The target is a T9SS type A sorting domain-containing protein from a Chitinophagaceae bacterium.

Target sequence: MKKKTSLFFLVLLISATSLLAQTKSPEKIELPADVSIINAQLDVFKSNVYNHVQLTDLDVEKFDKISITNKQGTVLIKKTVNTPIANMDLSQLEDGVYLLGLWSSTNMREKIIKFIIRR

Starting nanobody, numbered sequentially along the chain: QVQLVESGGGLVQPGGSLRLSCAASGFTFGATLMGWYRQAPGKQRELVARFLNEFYEGYADSVKGRFTISGDNAKNTVYLQMNSLKPEDTAVYYCNALDYIGVSGSNAQDYWGQGTQVTVSS

This is the structural model for those sequences.
């Protein structure tokens, strides 16, 4: 389902399991299939919160590479994926602004999601 | 202020090579999705290649194996090495930058150079 969500209401953790269950769970970013743009802001509580993020529902026919880049241009995480689930350890990332990129090795497709880590 | 300045276009025979340069200023180069587009007379502008840092490079099918995009972070410059040029590659080539850092959400600030002419003819 394509859903246009107002950018001004985004503290959204998109989860296939629940939209309301973000109490003490690990940070989780799910990408809905065929969604053109997802705006997400990750709020990570200090030390008592998992620093492990799981992407689910990845459209691996469209995207087979994942990156996380800081605002200085450094690629901090890079993965090749061929399943709809990717786990990322964000524990070494400091507070700040980051880009999550989904890429295709065969076509020029990309989806870029800016997110914020605040602990 | 953001500027993109292309150079390196010119007239070349079929089978020849050219190297285009795009010097960028006014944004963080390594966090910006860089690209080359081209527009032939009477045609729509089309994406040729994309580049993000040393991590990602992608190519249109019509240029795969012949064109190579690369970058130099120290010079804030992206390059397009064009080999085995064909008359069909004749176009104005434009450098493009999509900067996601300075804008809200997943939107990007879109910047374009002035273009550089590439002509491939006998």
């Amino acid at each position: 389902m394509k859903k246009k969500t107002s950018l001004f209401f985004l503290v959204l953790l998109i989860s296939a399991t629940s939209l309301l269950a973000q109490t003490k769970s690990p940070e989780k970013i799910e990408l809905p299939a065929d969604v053109s743009i997802i705006n997400a802001q990750l709020d990570v509580f200090k030390s008592n919160v998992y620093n492990h993020v799981q992407l689910t529902d990845l459209d691996v026919e469209k995207f087979d590479k994942i990156s996380i880049t800081n605002k200085q241009g450094t690629v901090l995480i890079k993965k090749t994926v061929n399943t709809p689930i990717a786990n990322m350890d964000l524990s070494q990332l400091e507070d700040g602004v980051y880009l999550l990129g989904l890429w295709s090795s065969t076509n020029m497709r990309e989806k870029i999601i800016k997110f914020i880590i605040r602990r | 202020q953001v500027q993109l300045v292309e150079s390196g276009g010119g007239l070349v025979q079929p089978g020849g090579s050219l190297r285009l340069s795009c010097a960028a200023s006014g944004f963080t180069f390594g966090a910006t999705l860089m690209g080359w587009y081209r527009q032939a007379p009477g045609k729509q502008r089309e994406l040729v290649a994309r580049f993000l840092n040393e991590f990602y490079e992608g190519y249109a099918d019509s240029v795969k194996g012949r064109f190579t995009i690369s970058g130099d972070n120290a010079k804030n410059t992206v390059y397009l090495q064009m080999n085995s040029l064909k008359p069909e590659d004749t176009a104005v080539y434009y450098c493009n930058a999509l900067d996601y850092i300075g804008v809200s959400g997943s939107n990007a600030q879109d910047y374009w150079g002035q273009g550089t002419q590439v002509t491939v003819s006998s």

All structures and binding outcomes described here are computed predictions, and none has been measured.

## Mutant 1: R50→K/G58→S/Y100→K

In the starting design, which is the first reference, binder R50 forms a salt bridge with target E110 and lies against M108. Binder G58 grazes that methionine, and Y100 rests on target L99 and I112. When R50→K/G58→S/Y100→K is applied, binding is predicted to weaken sharply.

The mutant cannot be placed reliably on the target. Lysine seems a poor replacement for an aromatic ring on a hydrophobic patch, but any of the three substitutions could be responsible.

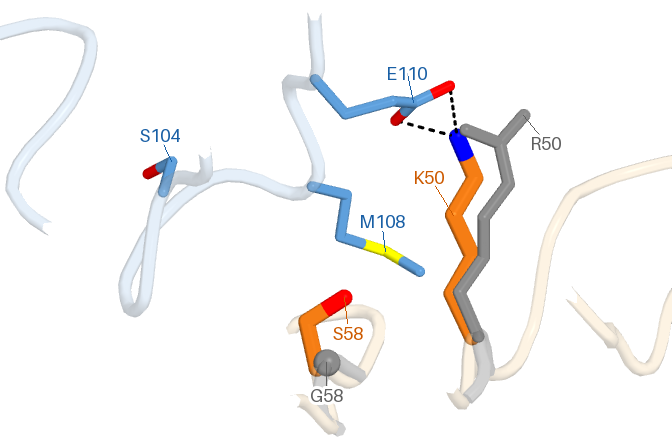
R50→K and G58→S near target S104, M108 and E110, with old side chains in gray, new ones in orange and target residues in blue. Only one of the repeated predictions is pictured each time, with dashes for its possible hydrogen bonds; a bond that most other predictions lack is treated as absent in the text.

## Mutant 2: F55→Y/I101→L/V103→G

Binder F55 sits among target K65, S67, V75, K78 and W103. In CDR3, I101 touches target K71 and L99, and the V103 backbone hydrogen-bonds to target K114. The F55→Y/I101→L/V103→G mutant looks like a large improvement in predicted binding and becomes the reference.

The new residues keep nearly the same partners, although Y55 leaves target K65. Binder Y100 gains a backbone hydrogen bond to target K114, while R50 loses packing against target E110 but keeps the salt bridge. Glycine may let CDR3 settle around K114, though its contribution is not isolated.

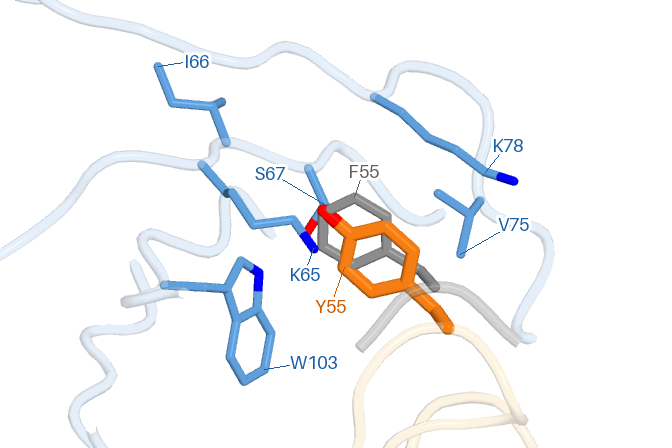
F55→Y among target K65, I66, S67, V75, K78 and W103.

## Mutant 3: Y56→P/G58→S/Y59→H

Binder Y56 leans on target W103 and hydrogen-bonds to the target backbone at S104 and N107, while binder G58 and Y59 only brush target M108. What is modeled here is Y56→P/G58→S/Y59→H, and it appears to impair binding severely.

No dependable bound arrangement emerges. Proline removes both ring and hydroxyl and constrains the CDR2 backbone, making it a plausible cause. G58→S, shared with mutant 1, is also suspect.

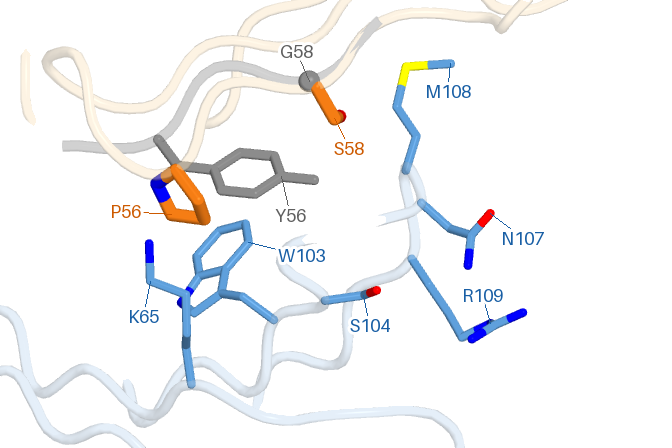
Y56→P and G58→S laid onto the reference pose, near target W103, S104, N107 and M108.

## Mutant 4: L101→H

Binder L101 lies against target K71 and L99. With L101→H applied, the modeled interaction with the target should weaken greatly.

The prediction yields no trustworthy complex. Target L99 and the hydrocarbon stem of K71 offer a greasy surface, which probably suits leucine or isoleucine much better than a polar imidazole ring.

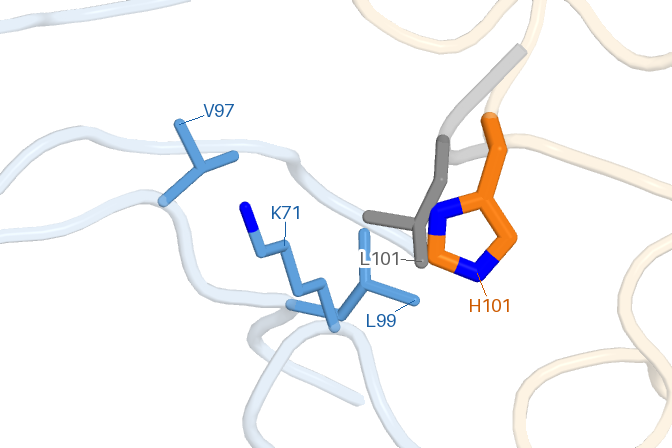
L101→H beside target K71, V97 and L99.

## Mutant 5: G105→W

Binder G105, in CDR3, hydrogen-bonds through its backbone to target K114. The G105→W mutant looks like a long step backward in predicted binding.

The binder shifts, the tryptophan only skims target P32 and K114, and binder positions 103 and 105 both lose their bonds to K114. This stretch likely needs to be small and flexible to bring its backbone up to the lysine.

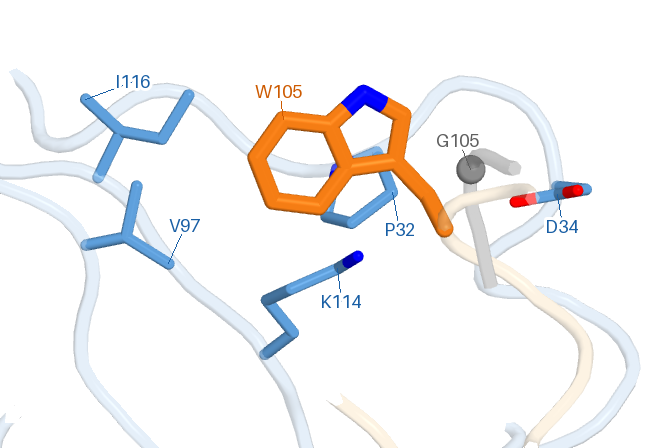
G105→W near target P32, V97 and K114, with the old binder laid onto the new pose.

## Mutant 6: L33→A/L101→W

Binder L33, in CDR1, contacts target W103 and E110, and binder L101 contacts target K71 and L99. The modeled change is L33→A/L101→W, and it appears to damage binding badly.

A33 makes no lasting contact, whereas W101 spreads over target N70, K71, V97, Y98 and L99. In the shifted pose, binder R50 regains packing on target E110, but Y56 loses its bond to target S104. A gap at 33, excess bulk at 101 or both may outweigh the broader contact.

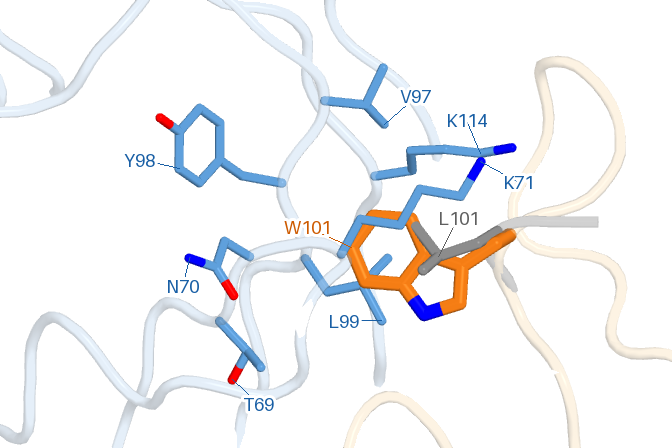
L101→W among target N70, K71, V97, Y98 and L99.

## Mutant 7: Y55→Q/Y59→V

Binder Y55 rests against target S67, V75, K78 and W103, while Y59 just reaches target M108. When Y55→Q/Y59→V is applied, predicted binding should persist about unchanged, so mutant 2 remains the reference.

Q55 hydrogen-bonds to target S67 and T69 and still touches V75 and W103. Among other adjustments, the binder's E54 backbone bonds to target K78 and Y56 releases target S104. Polar contacts with the target strand's hydroxyls may compensate for the missing ring.

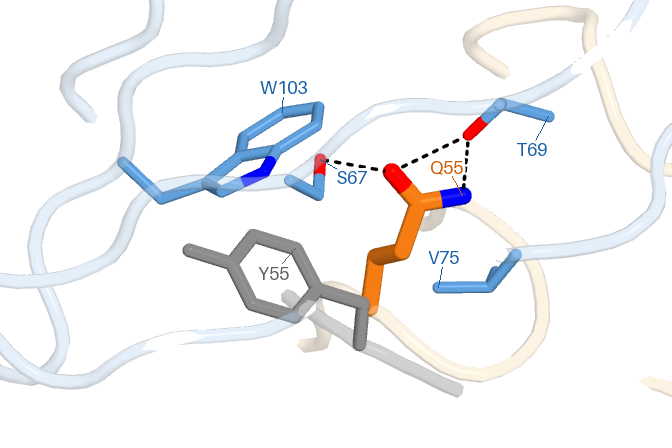
Y55→Q near target S67, T69, V75 and W103, with the old binder laid onto the new pose.

## Mutant 8: L33→P

Binder L33 sits against target W103 and E110. In the prediction, the L33→P mutant looks like a step backward.

Proline makes only glancing contact with target W103, E110 and I112, and a new contact between binder Y55 and target K65 does not offset this. As with alanine in mutant 6, the side chain is probably too short to fill leucine's space.

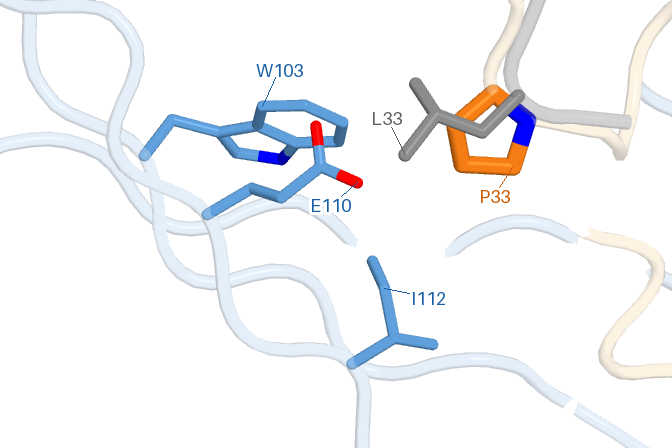
L33→P facing target W103, E110 and I112.

## Mutant 9: Y56→R

Binder Y56 pairs a ring contact on target W103 with hydrogen bonds to the target backbone at S104 and N107. What is modeled in this case is Y56→R, and it appears to impair binding heavily.

Arginine still touches target W103 and forms a salt bridge with E110, but the backbone bonds disappear. Binder Y55 also comes off target W103, and L101 off target L99. The new charge pair seems to come at the expense of the surrounding fit.

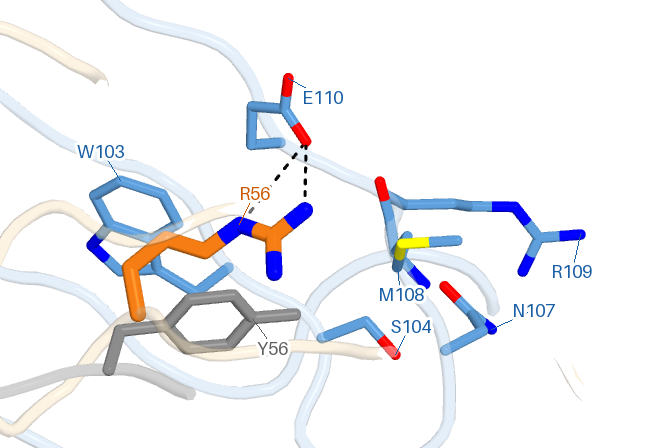
Y56→R near target W103, S104, N107 and E110.

## Mutant 10: Y56→L/Y59→F/L101→I

Binder Y56 engages target W103, S104 and N107, Y59 grazes target M108, and L101 meets target K71 and L99. Under Y56→L/Y59→F/L101→I, binding is expected to stay about the same, and the substitutions are not kept.

L56 retains only the contact with target W103. The pose moves, costing contacts at binder T28 and Y55, but I101 adds a backbone bond to target K114 and A31 engages target K71 and L99. These gains may explain why losing the hydrogen bonds of Y56 is tolerable here.

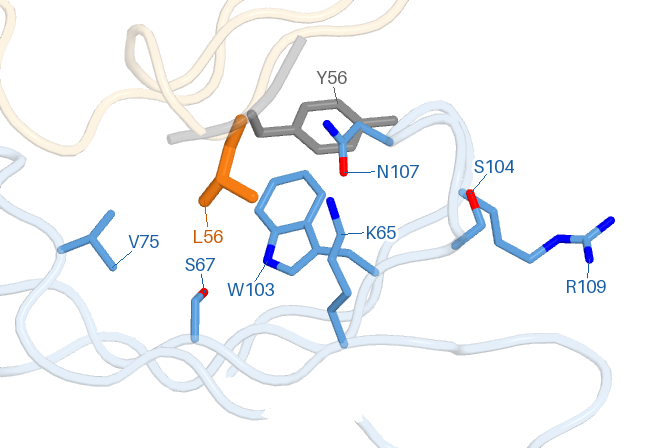
Y56→L near target W103, S104, N107 and R109.

## Mutant 11: G58→H/Y100→F

Binder G58 lies at the edge of target M108. Binder Y100 covers target L99 and I112 and bonds through its backbone to K114. The G58→H/Y100→F mutant looks like a major setback for predicted binding.

There is no reliable pose to inspect. Phenylalanine preserves the ring, and every mutant replacing G58 fares very poorly, which suggests little room at 58. That position is never changed alone, however, so the Y100 hydroxyl could also matter.

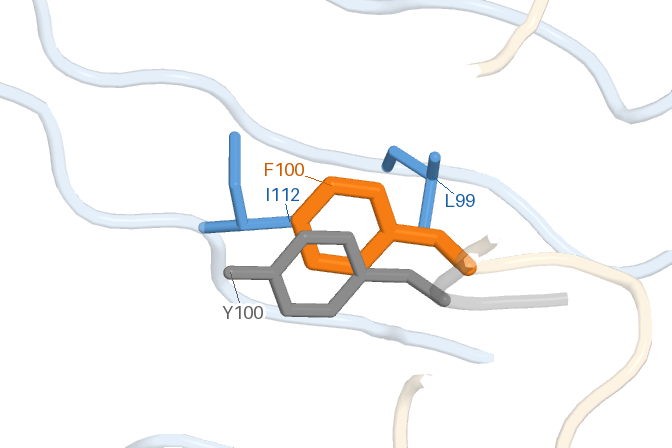
Y100→F laid onto the reference pose, beside target L99 and I112.

## Mutant 12: R50→P/Y59→V

Binder R50 supplies the salt bridge to target E110, and Y59 lightly touches target M108. Modeling R50→P/Y59→V suggests that it impairs binding drastically.

The binder finds no convincing position on the target. Since Y59→V is tolerated in mutant 7, proline is the likelier cause: it removes the charge pair and may distort the strand leading into CDR2.

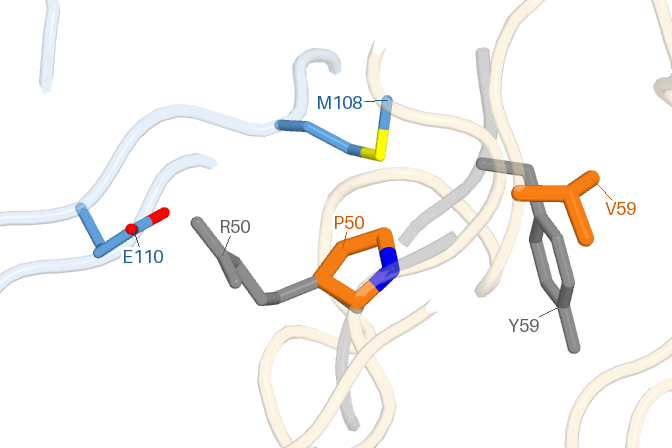
R50→P/Y59→V laid onto the reference pose, near target M108 and E110.

## Mutant 13: S106→G

In the reference, binder S106 makes only faint contact with target V44 and F45. When S106→G is applied, predicted binding should strengthen, and this mutant becomes the reference.

Glycine touches the same residues just as faintly, so the contacts do not explain the gain. Extra backbone freedom in CDR3 is one possibility.

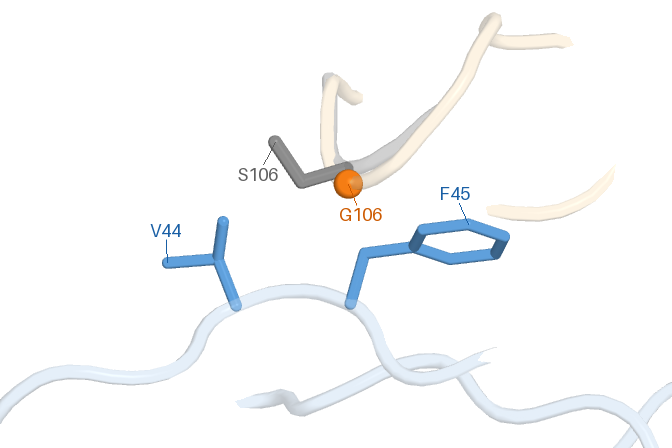
S106→G near target V44 and F45.

## Mutant 14: L52→F

Binder L52, in CDR2, rests on target W103. The L52→F mutant looks like an improvement in computed binding and takes over as the reference.

Phenylalanine keeps target W103 and also reaches T69. Binder L33 now touches target I112, N53 replaces Y55 against target V75, and the Y55 backbone bonds to target K65, although G105 loses its bond to target K114. The larger, flat ring probably fills the space beside the tryptophan more completely.

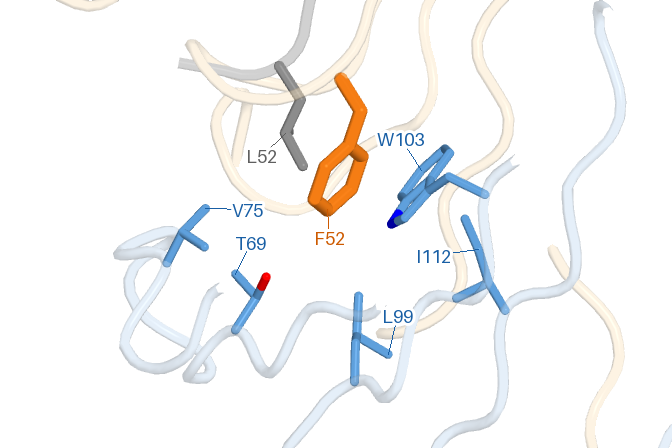
L52→F among target T69, V75, L99, W103 and I112.

## Mutant 15: N53→L/Y56→I

Binder N53 hydrogen-bonds to the backbone of target G73 and touches V75, while binder Y56 holds target W103, S104 and N107. The case modeled is N53→L/Y56→I, and it appears to weaken binding greatly.

L53 has no stable contact, and I56 touches target W103 and N107 without hydrogen bonding. Binder Y55 loses its bond to target K65 and its contact with W103, and framework K64 releases target T106. Removing polar anchors on both sides of CDR2 probably loosens the loop, though the two effects cannot be separated.

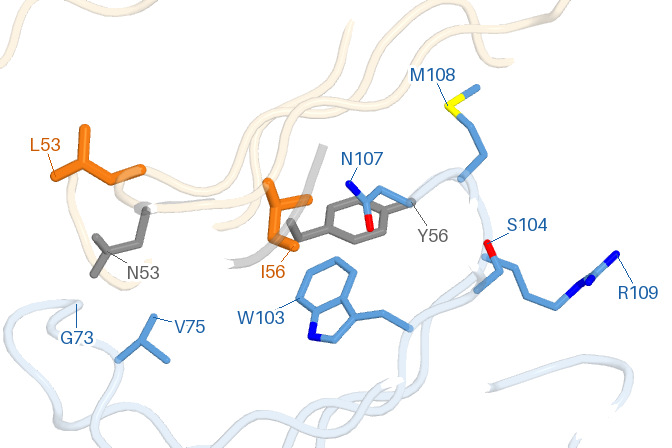
N53→L/Y56→I near target G73, V75, W103, S104 and N107.

## Mutant 16: Y55→F/N107→T

Binder Y55 contacts target K65, I66, S67, K78 and W103, with hydrogen bonds to K65 and the I66 backbone. The binder's own N107 has no consistent target partner. When Y55→F/N107→T is applied, binding is predicted to strengthen, and both substitutions pass into the reference.

F55 gives up target I66 but keeps the other partners, and binder T107 remains unengaged. Binder G105 recovers its bond to target K114, while L33 leaves target I112. The hydroxyl at 55 seems dispensable, but the gain could come from either substitution.

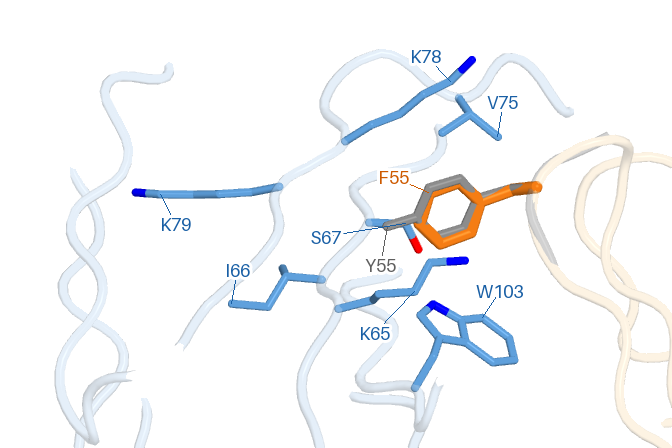
Y55→F among target K65, I66, S67, K78 and W103.

## Mutant 17: T28→W/A31→S

In CDR1, T28 touches target Q72, and A31 sits loosely near target T69, N70, G73 and L99. The T28→W/A31→S mutant looks like a large step backward in modeled binding, and the reference stands.

W28 and S31 hydrogen-bond to the target backbone at Q72 and K71 respectively, and nearby packing grows. However, binder Y100 and G105 lose their bonds to target K114, and N53 leaves target V75. Closer engagement by CDR1 may draw CDR3 away from a more valuable site.

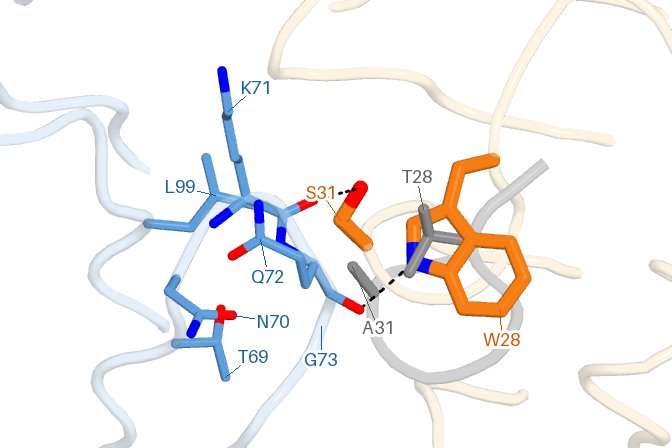
T28→W/A31→S near target T69, N70, K71, Q72, G73 and L99.

## What the predictions favor

The best design overall is mutant 16, which carries L52→F/I101→L/V103→G/S106→G/N107→T, with position 55 back at its original phenylalanine. Its interface is modeled with confidence, and its predicted binding is far better than that of the starting design.

Final sequence: QVQLVESGGGLVQPGGSLRLSCAASGFTFGATLMGWYRQAPGKQRELVARFFNEFYEGYADSVKGRFTISGDNAKNTVYLQMNSLKPEDTAVYYCNALDYLGGSGGTAQDYWGQGTQVTVSS

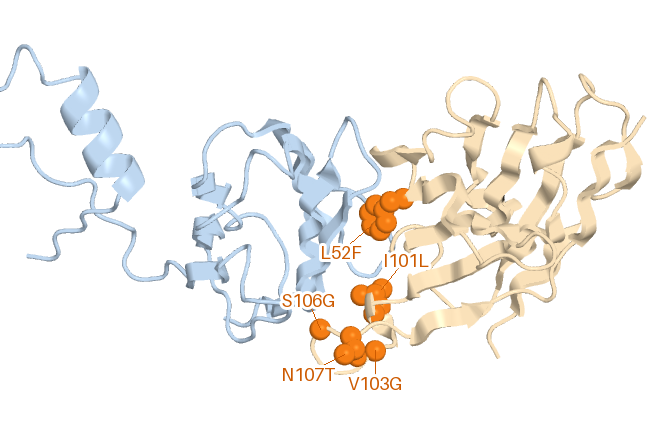
The final complex, with the target in pale blue, the binder in pale orange and side chains that differ from the start as orange spheres.

The predictions favor a binder that surrounds target W103 with hydrophobic side chains: leucine at 33, phenylalanine at 52 and 55, and tyrosine at 56. Position 55 also accepts tyrosine or glutamine, and 59 tolerates valine or phenylalanine in the combinations tried. Around this core, the favored polar links run from binder R50 to target E110, and from binder N53, Y56 and K64 to the target backbone at G73, N107 and T106 respectively.

In CDR3, the predictions favor Y100 over target L99 and I112, leucine or isoleucine at 101 against target K71 and L99, and glycines at 103, 105 and 106. The backbone of this loop supplies the hydrogen bonds to target K114, which appear worth preserving.

Single substitutions argue against proline at binder position 33, arginine at 56, histidine at 101 and tryptophan at 105. Combined substitutions argue, less directly, against replacing R50, N53 or G58 and against enlarging T28 and A31 together. An added salt bridge, hydrogen bond or large ring tends to bring no predicted benefit when it disturbs the existing fit around target W103 or K114.